The Escherichia coli protein YbcV posed a problem of mixed chemistry. Its strands and loops presented aliphatic and aromatic side chains among histidines, amides and charged groups, so a partner had to cover nonpolar surface while satisfying the polar groups it displaced from water. The binder was a nanobody, a single antibody domain with three recognition loops, CDR1 to CDR3. All structures and binding effects described here came from computation rather than experiment.

Target sequence: MAQVAIFKEIFDQVRKDLNCELFYSELKRHNVSHYIYYLATDNIHIVLENDNTVLIKGLKKVVNVKFSRNTHLIETSYDRLKSREITFQQYRENLAKAGVFRWITNIHEHKRYYYTFDNSLLFTESIQNTTQIFPR

Starting nanobody: QVQLQESGGGLVQPGGSLRLSCAASGFTFSDSIMSWVRQAPGEGREWVSSISWDGSIAYYADSVKGRFTIARDNVKNTLYLLMDSLKSDDTAVYYCAKMALRPGAPGGYDYWGQGTQVTVSS

Residues were numbered sequentially along each chain, not by an antibody convention. Each design was made from, and compared with, the best sequence so far, called the baseline.

## Design 1: position 108

The replacement p.Gly108Ile altered a CDR3 glycine whose backbone hydrogen-bonded to target Asn119. Predicted affinity fell sharply, and the starting sequence remained the baseline. No reliable binding arrangement emerged, so contacts could not explain the result. A bulky, branched side chain may have disfavored a loop shape open to glycine.

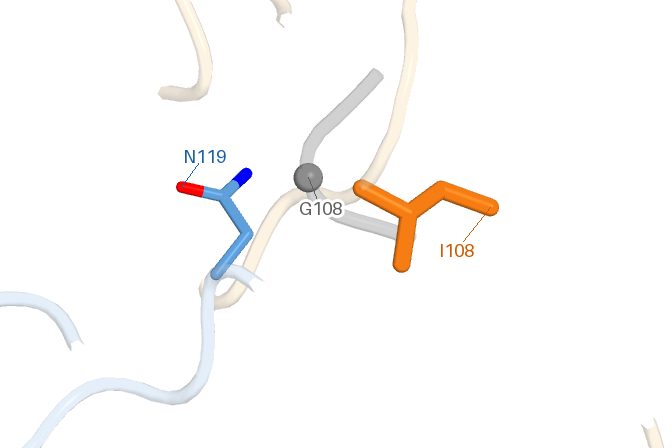
The site of p.Gly108Ile beside target Asn119, with the old residue in gray, the new side chain in orange and the target in blue. Throughout, dashed lines are the polar contacts of just the one model drawn; a bond that most other predictions lack is treated as absent in the text.

## Design 2: position 100

In CDR3, p.Ala100Gly removed the methyl group from a residue that hydrogen-bonded through its backbone to target Arg102. Predicted binding was essentially unchanged, and alanine was retained. Glycine made the same bond, suggesting that the main chain mattered more here than the methyl group.

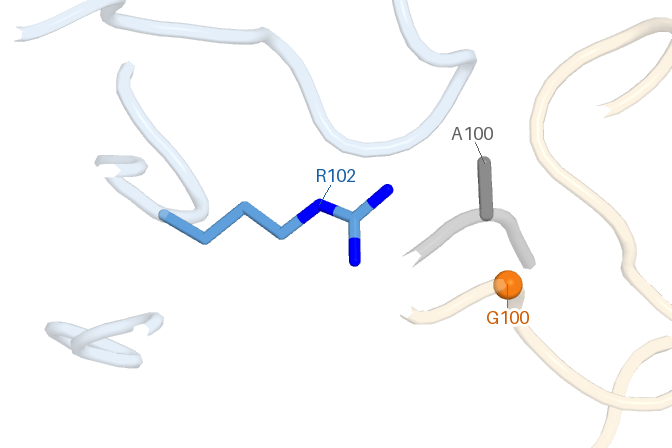
The replacement p.Ala100Gly with target Arg102.

## Design 3: positions 33, 59 and 104

The combination p.Ile33Thr/p.Tyr59Ile/p.Gly104Ile changed each recognition loop. Binder Ile33 had rested against target Tyr38 and Phe101, Tyr59 against target Val65, Phe101 and Phe117, and Gly104 had grazed target Tyr115. The predicted effect was slightly negative, and the baseline stood.

Thr33 lost target Tyr38 and Ile59 lost target Phe101, while the Ile104 backbone gained a hydrogen bond to target Tyr115. Poorer coverage of aromatic surface may have outweighed that bond, although the individual effects could not be separated.

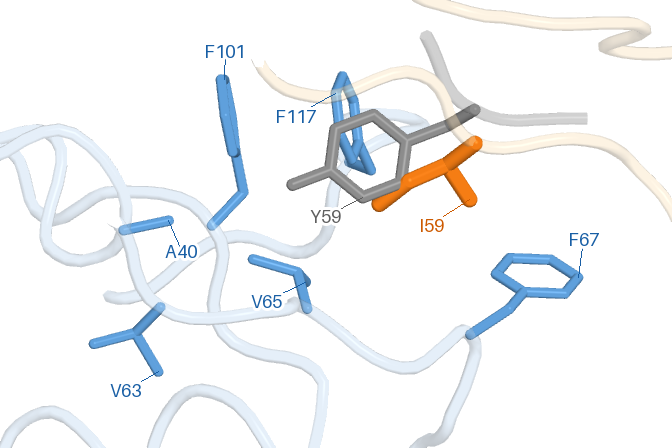
The replacement p.Tyr59Ile among target Ala40, Val63, Val65, Phe67, Phe101 and Phe117.

## Design 4: positions 32, 52 and 99

In p.Ser32Tyr/p.Ser52Phe/p.Met99Glu, neither serine had a persistent target partner, while Met99 of CDR3 had lain against target Phe101 and Arg102. Predicted binding was slightly improved, and all three replacements entered the baseline.

Glu99 formed a salt bridge with target Arg102 and both touched and hydrogen-bonded to target Tyr38. Phe52 in CDR2 reached target Thr41 and Phe101, whereas Tyr32 in CDR1 found no lasting contact. Binder Asp54 also gained a salt bridge to target Lys57. Plausibly, the carboxylate suited the arginine while the new phenyl ring took over contact with Phe101, but the gain could be assigned only to the set.

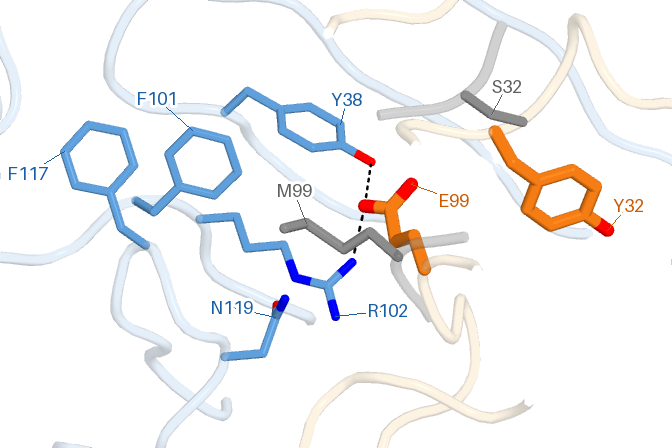
The replacements p.Met99Glu/p.Ser32Tyr with target Tyr38, Phe101, Arg102, Phe117 and Asn119.

## Design 5: position 56

The replacement p.Ser56Asp put a negative charge at a CDR2 position that had no stable contact with the target. Predicted affinity rose, and Asp56 was carried forward.

Aspartate had no stable partner either, although binder Tyr59 gained contact with target Phe67. The contacts gave no direct explanation; longer-range electrostatics or an altered loop conformation were possibilities.

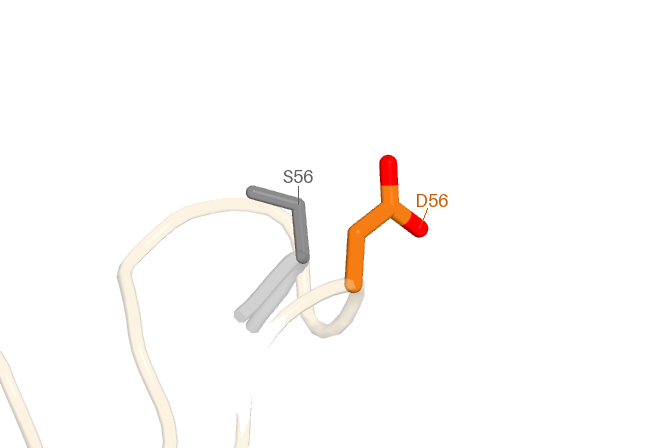
The replacement p.Ser56Asp, with no target residue near enough to be drawn.

## Design 6: position 59

With p.Tyr59Thr, a small hydroxyl-bearing residue replaced a CDR2 tyrosine that had covered target Val65, Phe67 and Phe117 and hydrogen-bonded to the Val65 backbone. The change was predicted to be strongly deleterious and was discarded.

Threonine kept only the Phe117 contact, and binder Glu99 lost its interactions with target Tyr38. The short side chain probably could neither span this nonpolar patch nor carry its hydroxyl as far as the target backbone.

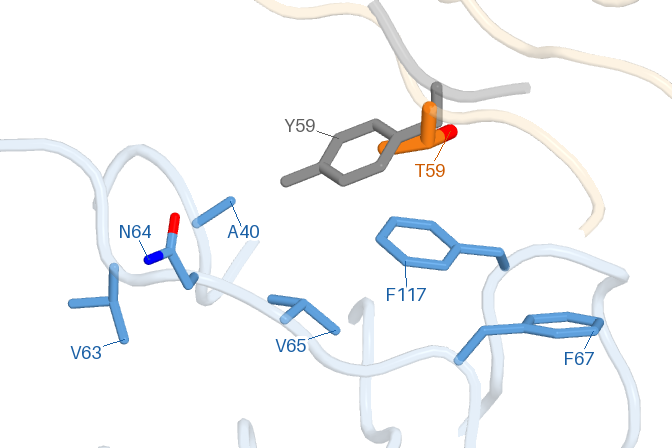
The replacement p.Tyr59Thr among target Ala40, Val63, Asn64, Val65, Phe67 and Phe117.

## Design 7: positions 33, 57 and 102

Before p.Ile33Val/p.Ile57Leu/p.Arg102Thr, binder Ile33 had contacted target Tyr38 and Phe101, and Ile57 had contacted target Val62. The binder's own Arg102 had leaned on target His34 and formed a salt bridge with target Asp51. By the model, this design was much less likely to bind, so the baseline was kept.

The nanobody shifted on the target. Val33 lost target Phe101, Leu57 met target Lys60 instead of Val62, and Thr102, without the salt bridge, only brushed target His34 and Ile104. Altered shape and lost charge could each have contributed.

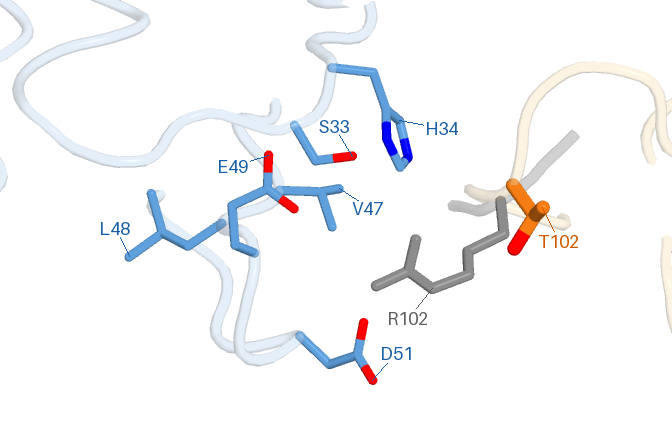
The binder replacement p.Arg102Thr with target Ser33, His34, Val47, Leu48, Glu49 and Asp51.

## Design 8: position 104

The replacement p.Gly104Ala added a methyl group to a CDR3 residue with no consistent target contact. The predicted effect was positive, and this design became the baseline.

Alanine made no consistent contact itself, but neighboring Pro103 left target His34, settled against target Tyr115 and gained a backbone hydrogen bond to target Asn119. Because alanine restricts the backbone more than glycine does, the benefit may have come from positioning the loop.

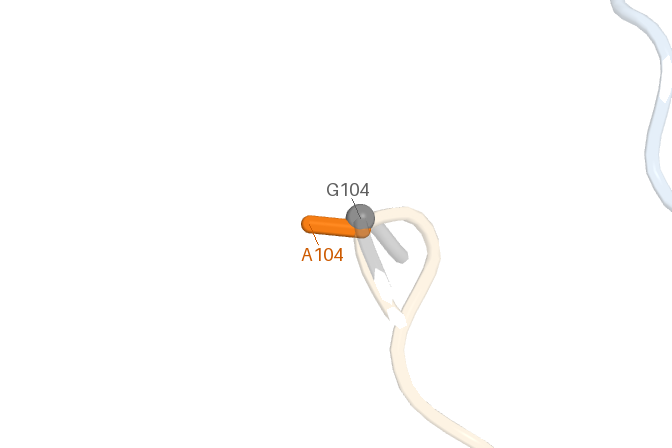
The replacement p.Gly104Ala, with no target residue within drawing distance.

## Design 9: positions 32, 33 and 102

The next combination was p.Tyr32Asp/p.Ile33Val/p.Arg102Gly. In the baseline, binder Tyr32 now lay against target His45, Ile33 still met target Tyr38 and Phe101, and binder Arg102 only skimmed target His34 and Arg102. Predicted binding was greatly reduced, and none of the replacements was kept.

Asp32 scarcely reached target His45, Val33 again lost target Phe101, and Gly102 made only marginal contacts. Diminished CDR1 packing was a possible cause, as was a more flexible CDR3. Since valine at 33 again came with a change at 102, neither could be singled out.

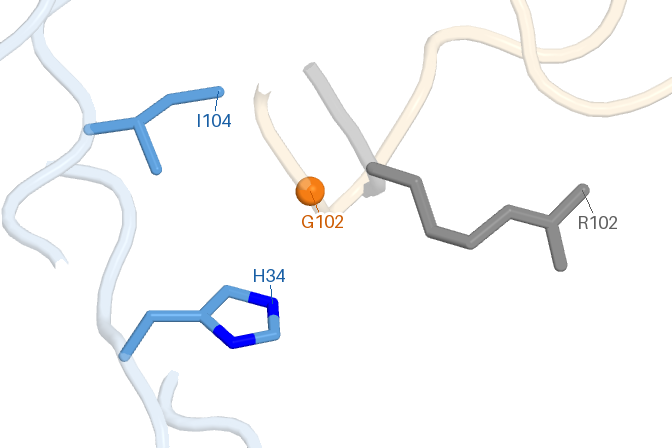
The binder replacement p.Arg102Gly with target His34 and Ile104.

## Design 10: position 58

In CDR2, p.Ala58Ser added a hydroxyl to a residue without a regular target partner. The replacement was predicted to be neutral and was not adopted. Serine likewise engaged nothing on the target, consistent with a small change outside the contact surface.

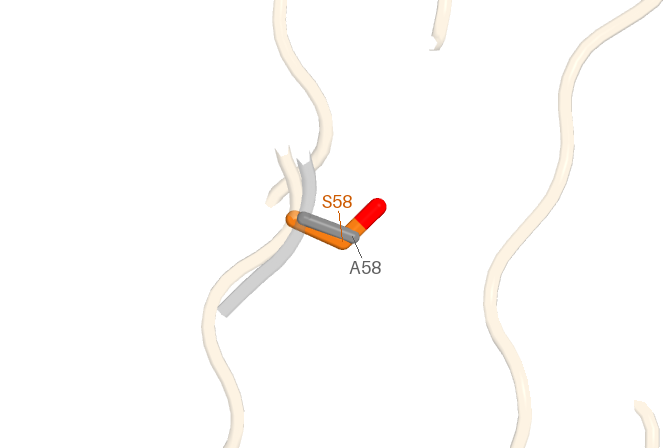
The replacement p.Ala58Ser, with no target residue close enough to appear.

## Design 11: position 103

The replacement p.Pro103His exchanged a CDR3 proline that had nestled against target Ile104 and Tyr115, its backbone hydrogen-bonded to target Asn119. Predicted affinity stayed about level, and proline remained in the baseline.

Histidine instead touched target Tyr113 and hydrogen-bonded to Tyr115, as did the backbone of binder Ala104. The new interactions apparently compensated for those surrendered.

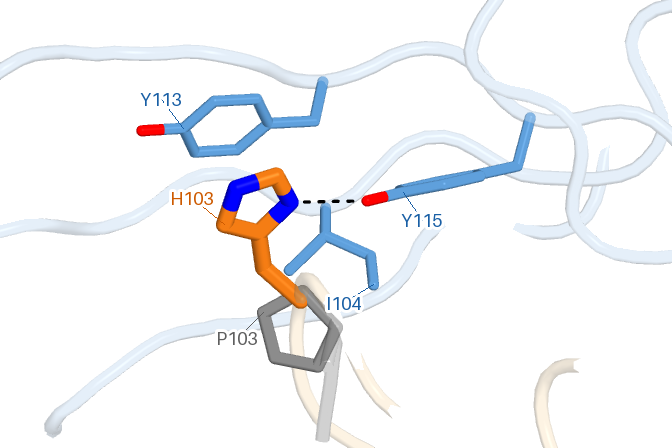
The replacement p.Pro103His with target Ile104, Tyr113 and Tyr115.

## Design 12: positions 57, 59 and 108

The set p.Ile57Asn/p.Tyr59Lys/p.Gly108Asn introduced polar and charged side chains. Binder Ile57 had touched target Val62, and Gly108 by now only grazed target Asn119. Binder Tyr59 had covered target Phe67 and Phe117 while hydrogen-bonding to Asn64 and the Val65 backbone. The predicted effect was strongly negative, leaving the baseline in place.

Asn57 had no lasting contact, and Asn108 remained marginal. Lys59 kept the tyrosine's partners except for the Val65 backbone, and the salt bridge from binder Asp54 to target Lys57 disappeared. A looser hold on the target loop bearing Val62 and Val65 may have mattered, but so may the loss of Gly108, as design 1 suggested.

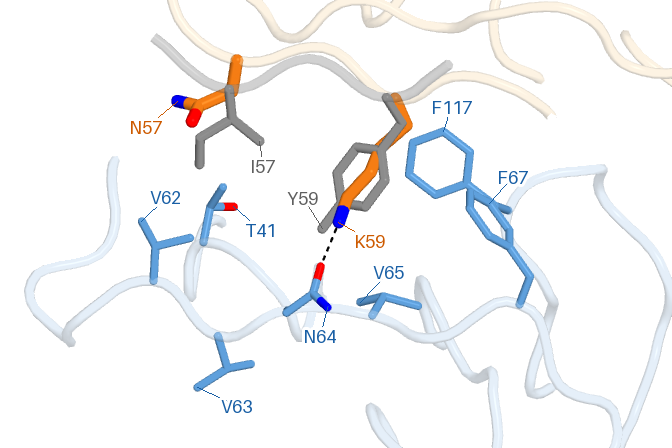
The replacements p.Tyr59Lys/p.Ile57Asn with target Thr41, Val62, Val63, Asn64, Val65, Phe67 and Phe117.

## Design 13: glutamate at 101

In p.Leu101Glu, an acid replaced the CDR3 leucine that had sat among target Ile36, His45, Val47 and Thr53, with a backbone hydrogen bond to target His34. Predicted affinity fell steeply, and leucine was retained.

The backbone bond survived, but all of the residue's packing was lost. This largely nonpolar strand surface probably offered too little to repay stripping water from a carboxylate.

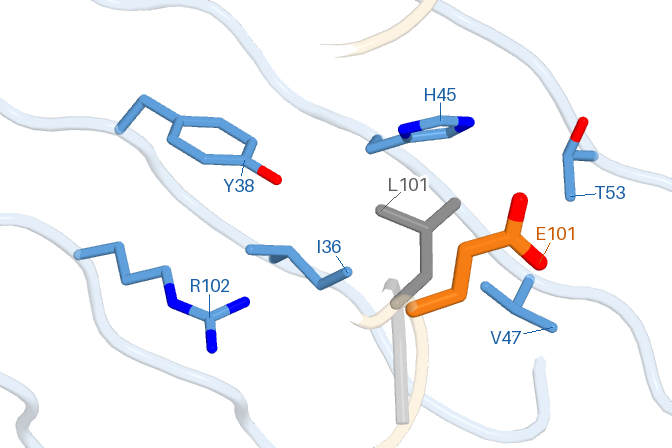
The replacement p.Leu101Glu among target Ile36, Tyr38, His45, Val47, Thr53 and Arg102.

## Design 14: asparagine at 101

The replacement p.Leu101Asn substituted an uncharged amide for the same leucine, which had contacted target Ile36, His45, Val47 and Thr53 and bonded to His34. Predicted binding was markedly reduced, and the baseline was unaltered.

Of those interactions, asparagine preserved only the Val47 contact and the backbone bond to His34. Charge alone therefore seemed an insufficient explanation for design 13; both results pointed to a need for nonpolar bulk.

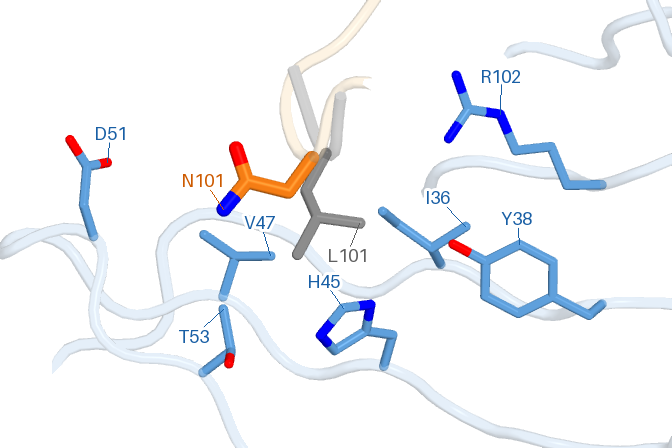
The replacement p.Leu101Asn among target Ile36, Tyr38, His45, Val47, Asp51, Thr53 and Arg102.

## The resulting interface

The best sequence overall was design 8, carrying p.Ser32Tyr/p.Ser52Phe/p.Ser56Asp/p.Met99Glu/p.Gly104Ala. Its predicted binding was greatly improved over the start, although confidence in the modelled interface was moderate.

Final nanobody: QVQLQESGGGLVQPGGSLRLSCAASGFTFSDYIMSWVRQAPGEGREWVSSIFWDGDIAYYADSVKGRFTIARDNVKNTLYLLMDSLKSDDTAVYYCAKEALRPAAPGGYDYWGQGTQVTVSS

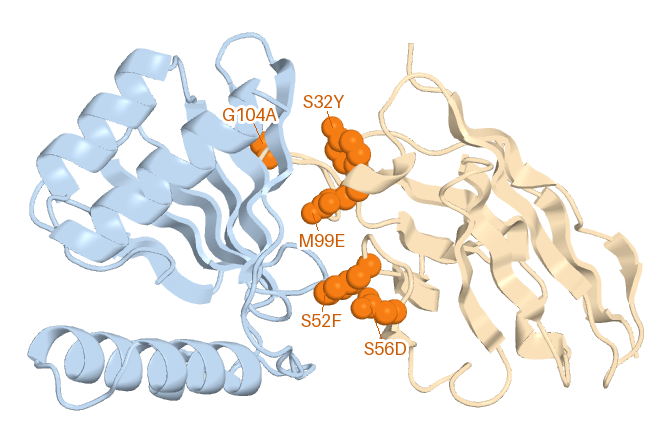
The whole final complex, with the target in pale blue, the binder in pale orange and the side chains that differ from the start as orange spheres.

The predictions most clearly favored two binder side chains: aliphatic Leu101 on the target strands around Ile36 and Val47, and aromatic Tyr59, with its ring against target Phe67 and Phe117 and hydrogen bonds to Asn64 and Val65. Combined replacements gave less direct support to Ile33, Phe52 and Tyr32 against the target's ring-bearing residues, Ile57 against target Val62, and acidic Glu99 beside target Arg102 and Tyr38. Asp56 and Ala104 were favored without steady contacts of their own, while positions 58, 100 and 103 tolerated the alternatives tried.

The predictions argued against a polar residue at binder position 101, a short polar one at 59, and branched bulk in place of Gly108. Combinations that shortened Ile33 while removing binder Arg102 were also disfavored.